Interviewer: The target is an anthranilate synthase/aminodeoxychorismate synthase-like glutamine amidotransferase from Actinomycetes, possibly a single domain of it: MRPDVIVVDHHDSYTWNLVHLVASVTGVLPRVVQHDEVEPADVLRHSHVVLSPGPGHPASPADFSVGNAVLLAGERPVLGVCLGMQGLVTAYGGTVDRLPPAHGEVAAISHDGLGVYAGVPQGFAAVRYHSLGAVSLPPSLEATAWSEDGVVMGVRHADLPLEGVQFHPESVLSEHGADLIGNFLA

The starting design is a 69-residue minibinder: MIEELLEALEEYKEDGTPYVEYVRKDGGYYVRLYIYDEDQRLLKVLPAKLDEEDFEKLMEAIYEIYLKR

The two are predicted to dock like this:
Amino acid sequence: MRPDVIVVDHHDSYTWNLVHLVASVTGVLPRVVQHDEVEPADVLRHSHVVLSPGPGHPASPADFSVGNAVLLAGERPVLGVCLGMQGLVTAYGGTVDRLPPAHGEVAAISHDGLGVYAGVPQGFAAVRYHSLGAVSLPPSLEATAWSEDGVVMGVRHADLPLEGVQFHPESVLSEHGADLIGNFLA
Amino acid sequence: MIEELLEALEEYKEDGTPYVEYVRKDGGYYVRLYIYDEDQRLLKVLPAKLDEEDFEKLMEAIYEIYLKR
């Protein structure tokens, strides 16, 4: 069964880089929809969901609409990127708040070697663009990756096929983006 | 590196649609070239790190081979 990926766009300047990264793994451009112009049932018809980066705060419906319902349904594998990870955190009762901002800097990422990180080298380079991050996680989520300064860079749901990354695997400056997507889709 | 990108553009000139993403950093360009067919299926993907001269060659080749038509 070939994955049928939908990318939910939160009006992000770089969503098309993410779309092309997905295509580099699947061999075909995924469907792209706007987060505030689609119903949860429409999204959940696809085999895999990718929640894009975006501006704003995940607790604001204006900034993060369909993703909350999709994450809480827990019916399909979901990968949240940046805002999408933050949405996973808040959907399950965690807290997202201001952190020292990252303005496109490349960070070394340590990780747990599981899920999307299977077979990915420790300390791989990835780009950070964010002023918000996870400051507390509920019992249902585990931290899975970190930057050198100790900021949570990845989370995974303990029981459901839901993962998030704070860094931007879609950036040309990030290493192993295709490997992370491949692991997500496996 | 630039040679592989130019070869791919030429190889798929009849059937392909290129897309290039890049970031300028440290006096150079980090590039990913994607080429798709008319059914949105991926034909090729090539990453590269290019200096300014080679980046200009890439953009000129895309213009001459694909956009000038």

How does it sit?

Designer: Every structure and effect here is a computed prediction, with no binding measurements behind it. Two binder strands lie against the target's helix bearing Asn17 and His20 and its loop bearing Val172 and Leu173. A binder loop makes backbone hydrogen bonds with target Gly27 and Leu29.

Interviewer: What do the binder substitutions Gly28 to Phe, Arg32 to His and Gln40 to Gly do together?

Designer: Gly28 has no steady contact, Arg32 lies against target Val172 and hydrogen-bonds to the Glu170 and Ser171 backbone, and Gln40 rests on Leu29, bonding backbone to backbone. The mutant is predicted to impair binding. Its placement is uncertain, so the cause is unclear, and the starting design remains the current lead.

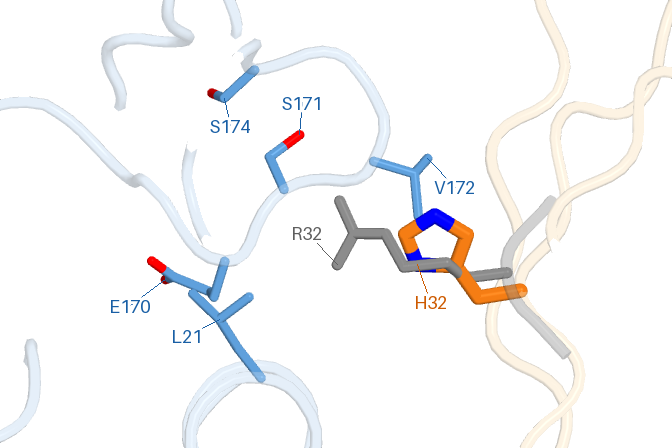
Binder Arg32 to His near target Glu170, Ser171 and Val172, with the old side chain gray, the new one orange and target residues blue. The close-ups each come from a single predicted structure, whose polar contacts are dashed; some don't hold up in repeat predictions, and the text doesn't count them.

Interviewer: And Glu21 to Val with Arg24 to Phe?

Designer: Glu21 touches target Asn17 and Val172, while Arg24 has no lasting partner. The pair is predicted to improve binding and becomes the current lead. Val21 keeps both contacts, Phe24 makes none, and Arg32 loses its hydrogen bonds to the target backbone. A small nonpolar group may suit Val172 better than a carboxylate, though Phe24 could contribute indirectly.

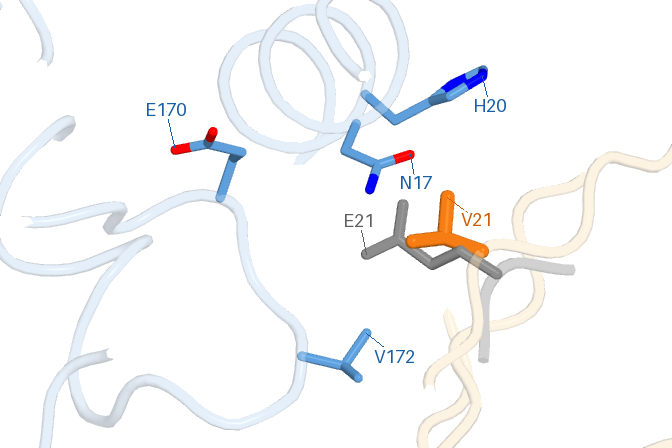
Binder Glu21 to Val beside target Asn17, His20 and Val172.

Interviewer: What about Tyr19 to Glu, Gln40 to Gly and Val45 to Leu?

Designer: Tyr19 leans on target His20, Gln40 engages Leu29, and Val45 grazes Ser24. This combination is expected to enhance affinity, and all three carry forward. Glu19 still meets His20, Gly40 keeps the backbone bond, and Leu45 only brushes Ser24. Binder Val21 now reaches His20, while Leu42 leaves Ser24. The fit along the helix may be better, but no single substitution can take the credit.

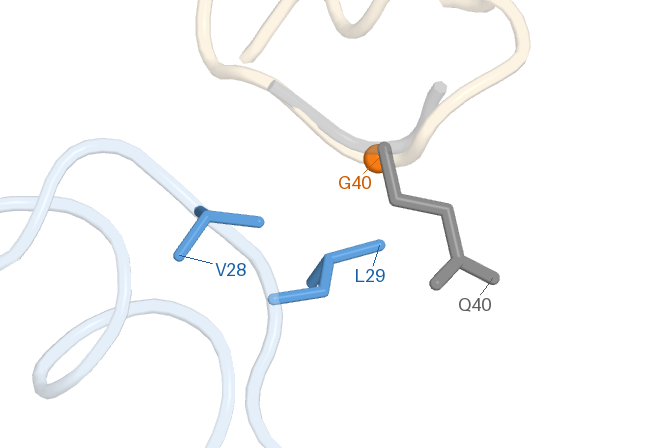
Binder Gln40 to Gly beside target Val28 and Leu29.

Interviewer: Suppose Leu42 goes to Ile and Leu45 to Lys?

Designer: Leu42 rests on target Gly27 and bonds to its backbone; Leu45 skims Ser24. These changes are predicted to diminish binding sharply and are dropped. No reliable arrangement emerges. Isoleucine's branching near the backbone might disturb the loop, or the new charge might be unwelcome.

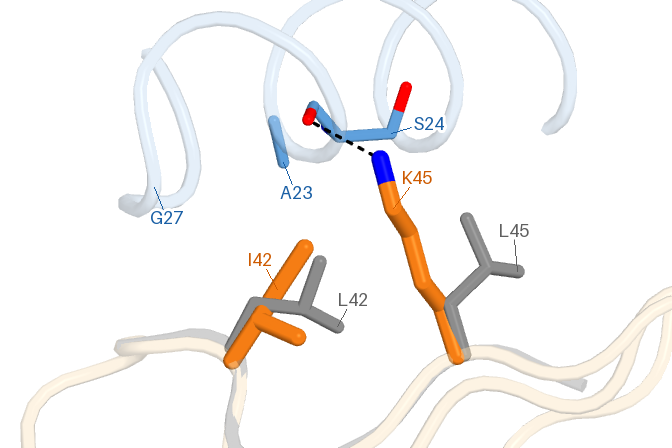
Binder Leu42 to Ile and Leu45 to Lys near target Ala23, Ser24 and Gly27.

Interviewer: How does Val23 to Ala fare?

Designer: Binder Val23 contacts target Val172 and Leu173. Trimming it is predicted to boost binding, so Ala23 joins the current lead. It touches only Leu173. As the sole substitution it earns the credit, perhaps because a methyl group lets the strand settle more comfortably against that nonpolar loop.

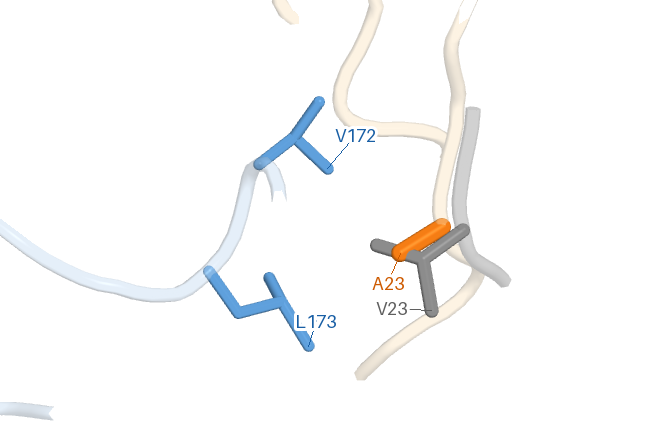
Binder Val23 to Ala facing target Val172 and Leu173.

Interviewer: Take Tyr30 to Trp, Tyr36 to Ile and Gly40 to Gln.

Designer: Tyr30 covers target Val172 and Leu173. Tyr36 hydrogen-bonds to His20 and lies against it, Ala23 and Leu29 of the target. Gly40 bonds to the Leu29 backbone. The mutant is expected to reduce affinity greatly and is set aside. The model cannot place it with confidence. Losing Tyr36's ring and hydroxyl is a plausible cause, though the other changes may matter too.

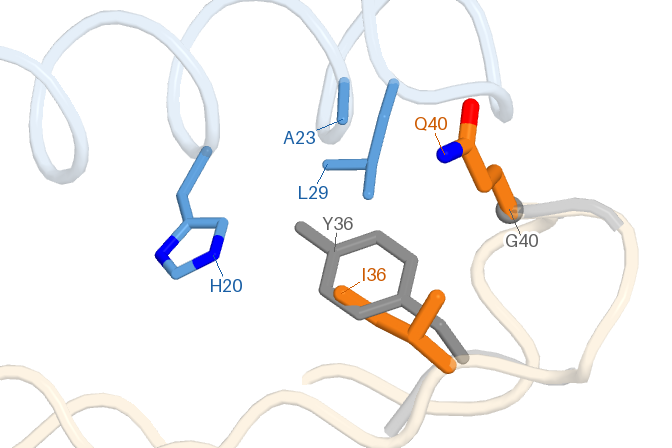
Binder Tyr36 to Ile and Gly40 to Gln near target His20, Ala23 and Leu29.

Interviewer: What happens with Tyr34 to Glu and Leu42 to Met?

Designer: Tyr34 sits against target His20, and Leu42 holds Gly27. Together they are predicted to impair binding severely, so the current lead stands. There is no dependable pose to inspect, but glutamate may be a poor substitute for a broad ring against histidine.

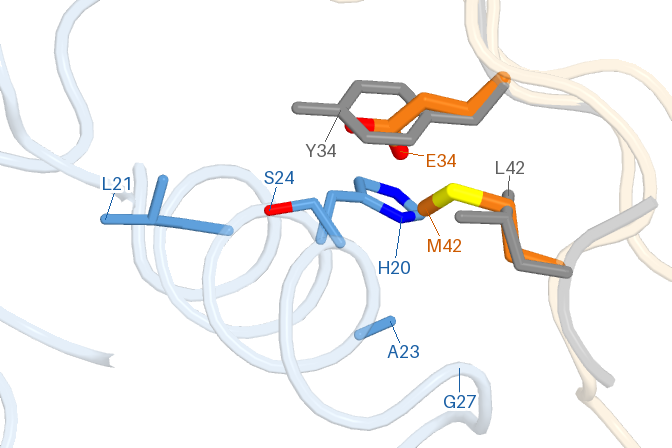
Binder Tyr34 to Glu and Leu42 to Met, laid onto the earlier design's pose near target His20, Ser24 and Gly27.

Interviewer: And Ala23 to Glu, Tyr34 to Met and Asp39 to Glu?

Designer: Binder Ala23 meets target Leu173, Tyr34 meets His20, and Asp39 grazes Val28. This set is predicted to diminish binding substantially and is not kept. Glu23 hydrogen-bonds to Ser171 and touches it, Val172 and Leu173. Met34 still contacts His20, and Glu39 hardly reaches Val28. Burying a charge or losing the ring could outweigh the added contacts.

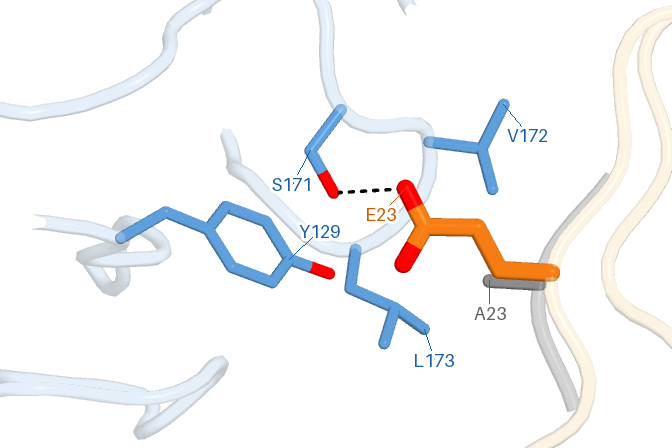
Binder Ala23 to Glu near target Ser171, Val172 and Leu173.

Interviewer: What of Lys25 to Asn with Tyr36 to Phe?

Designer: Lys25 lies along target Leu173, and Tyr36 offers its hydroxyl to His20. The pair is expected to reduce affinity markedly, and both are discarded. Asn25 still touches Leu173, and binder Arg32 regains a bond to the Ser171 backbone. Phe36 keeps the ring's contacts but cannot hydrogen-bond to His20. That suggests the hydroxyl matters, although shortening Lys25 may also cost something.

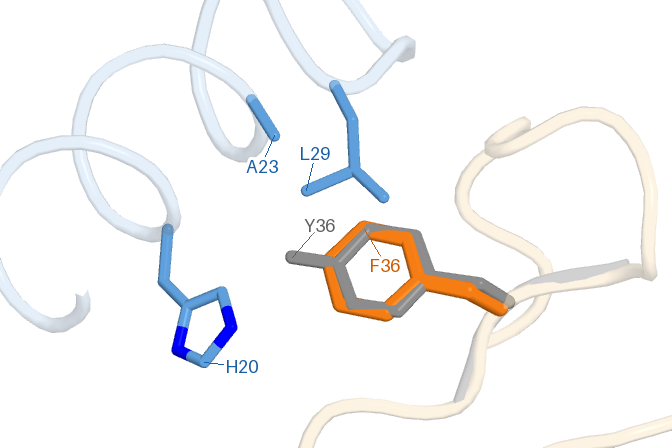
Binder Tyr36 to Phe beside target His20, Ala23 and Leu29.

Interviewer: How about Val21 to Leu and Leu45 to Gln?

Designer: Val21 fits among target Asn17, His20 and Val172, while Leu45 brushes Ser24. The mutant is predicted to impair binding and does not displace the current lead. Gln45 settles on Ser24 and bonds to its backbone, and binder Arg32 bonds to that of Ser174. Leu21, however, loses Val172, so valine's compact shape may fit better.

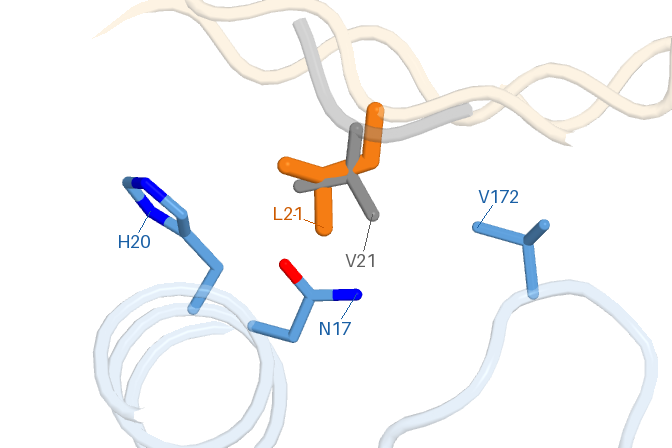
Binder Val21 to Leu among target Asn17, His20 and Val172.

Interviewer: Consider Tyr30 to Asn with Leu42 to Lys.

Designer: Tyr30 shields target Val172 and Leu173, and Leu42 sits on Gly27. The changes are predicted to diminish binding strongly, so neither stays. The binder finds no convincing position, possibly because polar groups replace hydrophobic surface at both ends of the interface.

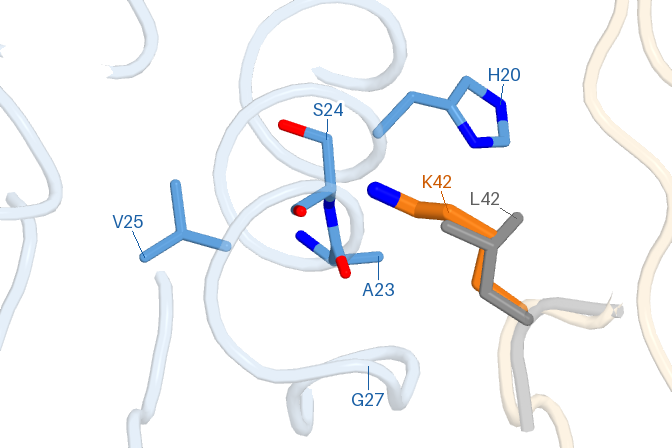
Binder Leu42 to Lys, laid onto the earlier design's pose near target Ala23, Ser24 and Gly27.

Interviewer: And Tyr34 to Ser with Leu42 to Met?

Designer: Their partners are target His20 and Gly27, respectively. This mutant is expected to reduce affinity by a wide margin and is rejected. Ser34 has no steady contact, whereas Met42 keeps its backbone bond and spreads over target Ala23, Ser24 and Gly27. Uncovering His20 seems the likelier cause, since each replacement of Tyr34 has accompanied a large predicted loss, though none comes alone.

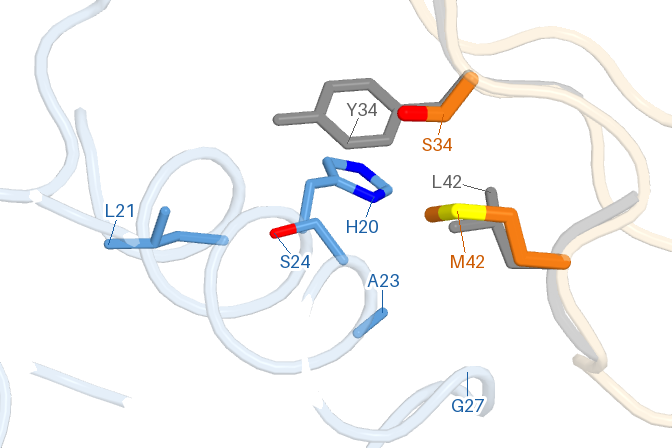
Binder Tyr34 to Ser and Leu42 to Met near target His20, Ala23, Ser24 and Gly27.

Interviewer: What does Glu14 to Asp do?

Designer: Glu14 is in a binder loop with no regular target contact. The substitution is predicted to leave binding about the same, and the current lead keeps Glu14. Asp14 also makes no contact and preserves the charge, which probably explains it.

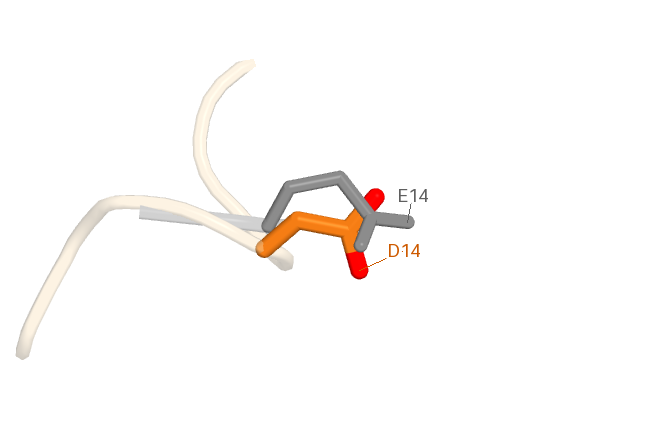
Binder Glu14 to Asp, with no target residue close enough to draw.

Interviewer: What about Val21 to Glu and Gly40 to Glu?

Designer: Val21 touches target Asn17, His20 and Val172, and Gly40 bonds to the Leu29 backbone. The pair is predicted to impair binding and is left behind. Glu21 loses Val172, while Glu40 keeps the backbone bond and also rests on Leu29. Binder Arg32 recovers its bonds to Glu170 and Ser171, apparently without compensating. Carboxylates may simply suit these nonpolar neighbors poorly.

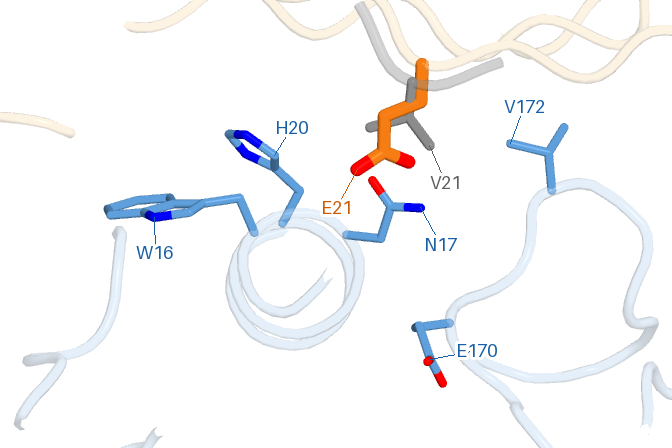
Binder Val21 to Glu near target Asn17, His20 and Val172.

Interviewer: And Ala48 to Gly with Tyr63 to Glu?

Designer: Ala48, in the binder's third strand, and Tyr63, in its second helix, have no steady target contact. The mutant is predicted to improve binding and becomes the current lead. Neither new residue engages the target, so the contacts don't explain the gain.

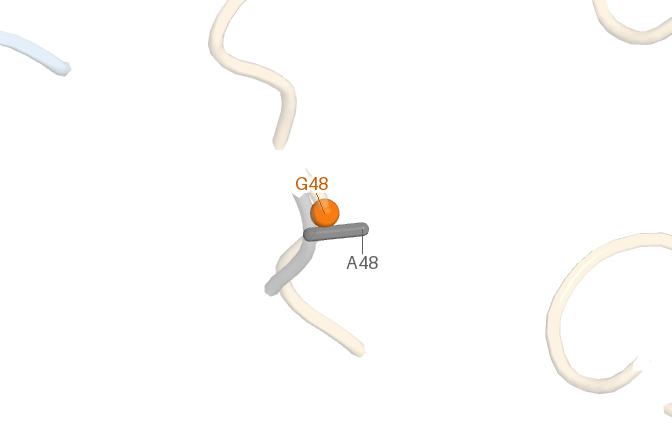
Binder Ala48 to Gly, with no target residue near enough to show.

Interviewer: Which design comes out best overall?

Designer: That one, which is expected to enhance affinity greatly over the start and has a confidently modelled interface. It carries Glu19, Val21, Ala23, Phe24, Gly40, Leu45, Gly48 and Glu63: MIEELLEALEEYKEDGTPEVVYAFKDGGYYVRLYIYDEDGRLLKLLPGKLDEEDFEKLMEAIEEIYLKR

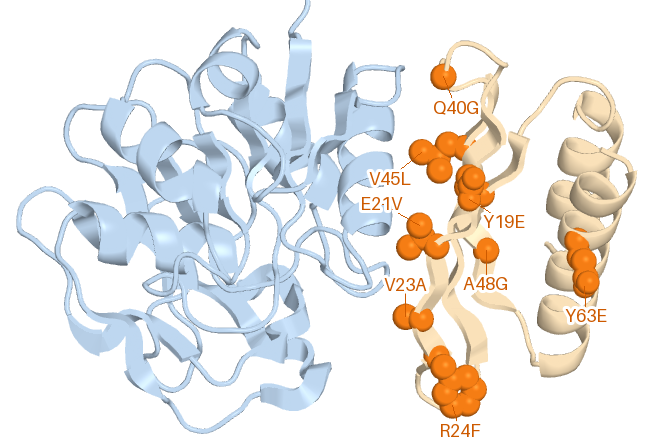
The final complex, target pale blue and binder pale orange, with side chains that differ from the start as orange spheres.

Interviewer: So what does this target want from a binder?

Designer: The predictions favor surrounding target His20 with binder Tyr34's ring and Tyr36's ring and hydroxyl, with Glu19 alongside. Toward target Val172 and Leu173, they favor small nonpolar residues, Val21 and Ala23, flanked by Tyr30 and the long side chains of Lys25 and Arg32. Binder Gly40 and Leu42 supply backbone bonds to target Leu29 and Gly27.

They disfavor larger or charged side chains at binder positions 21 and 23, and replacing Tyr30, Tyr34, Tyr36 or Leu42, though that evidence comes from combined substitutions. Extra hydrogen bonds to the target's Glu170 to Ser174 loop are not worth pursuing at the expense of nonpolar fit.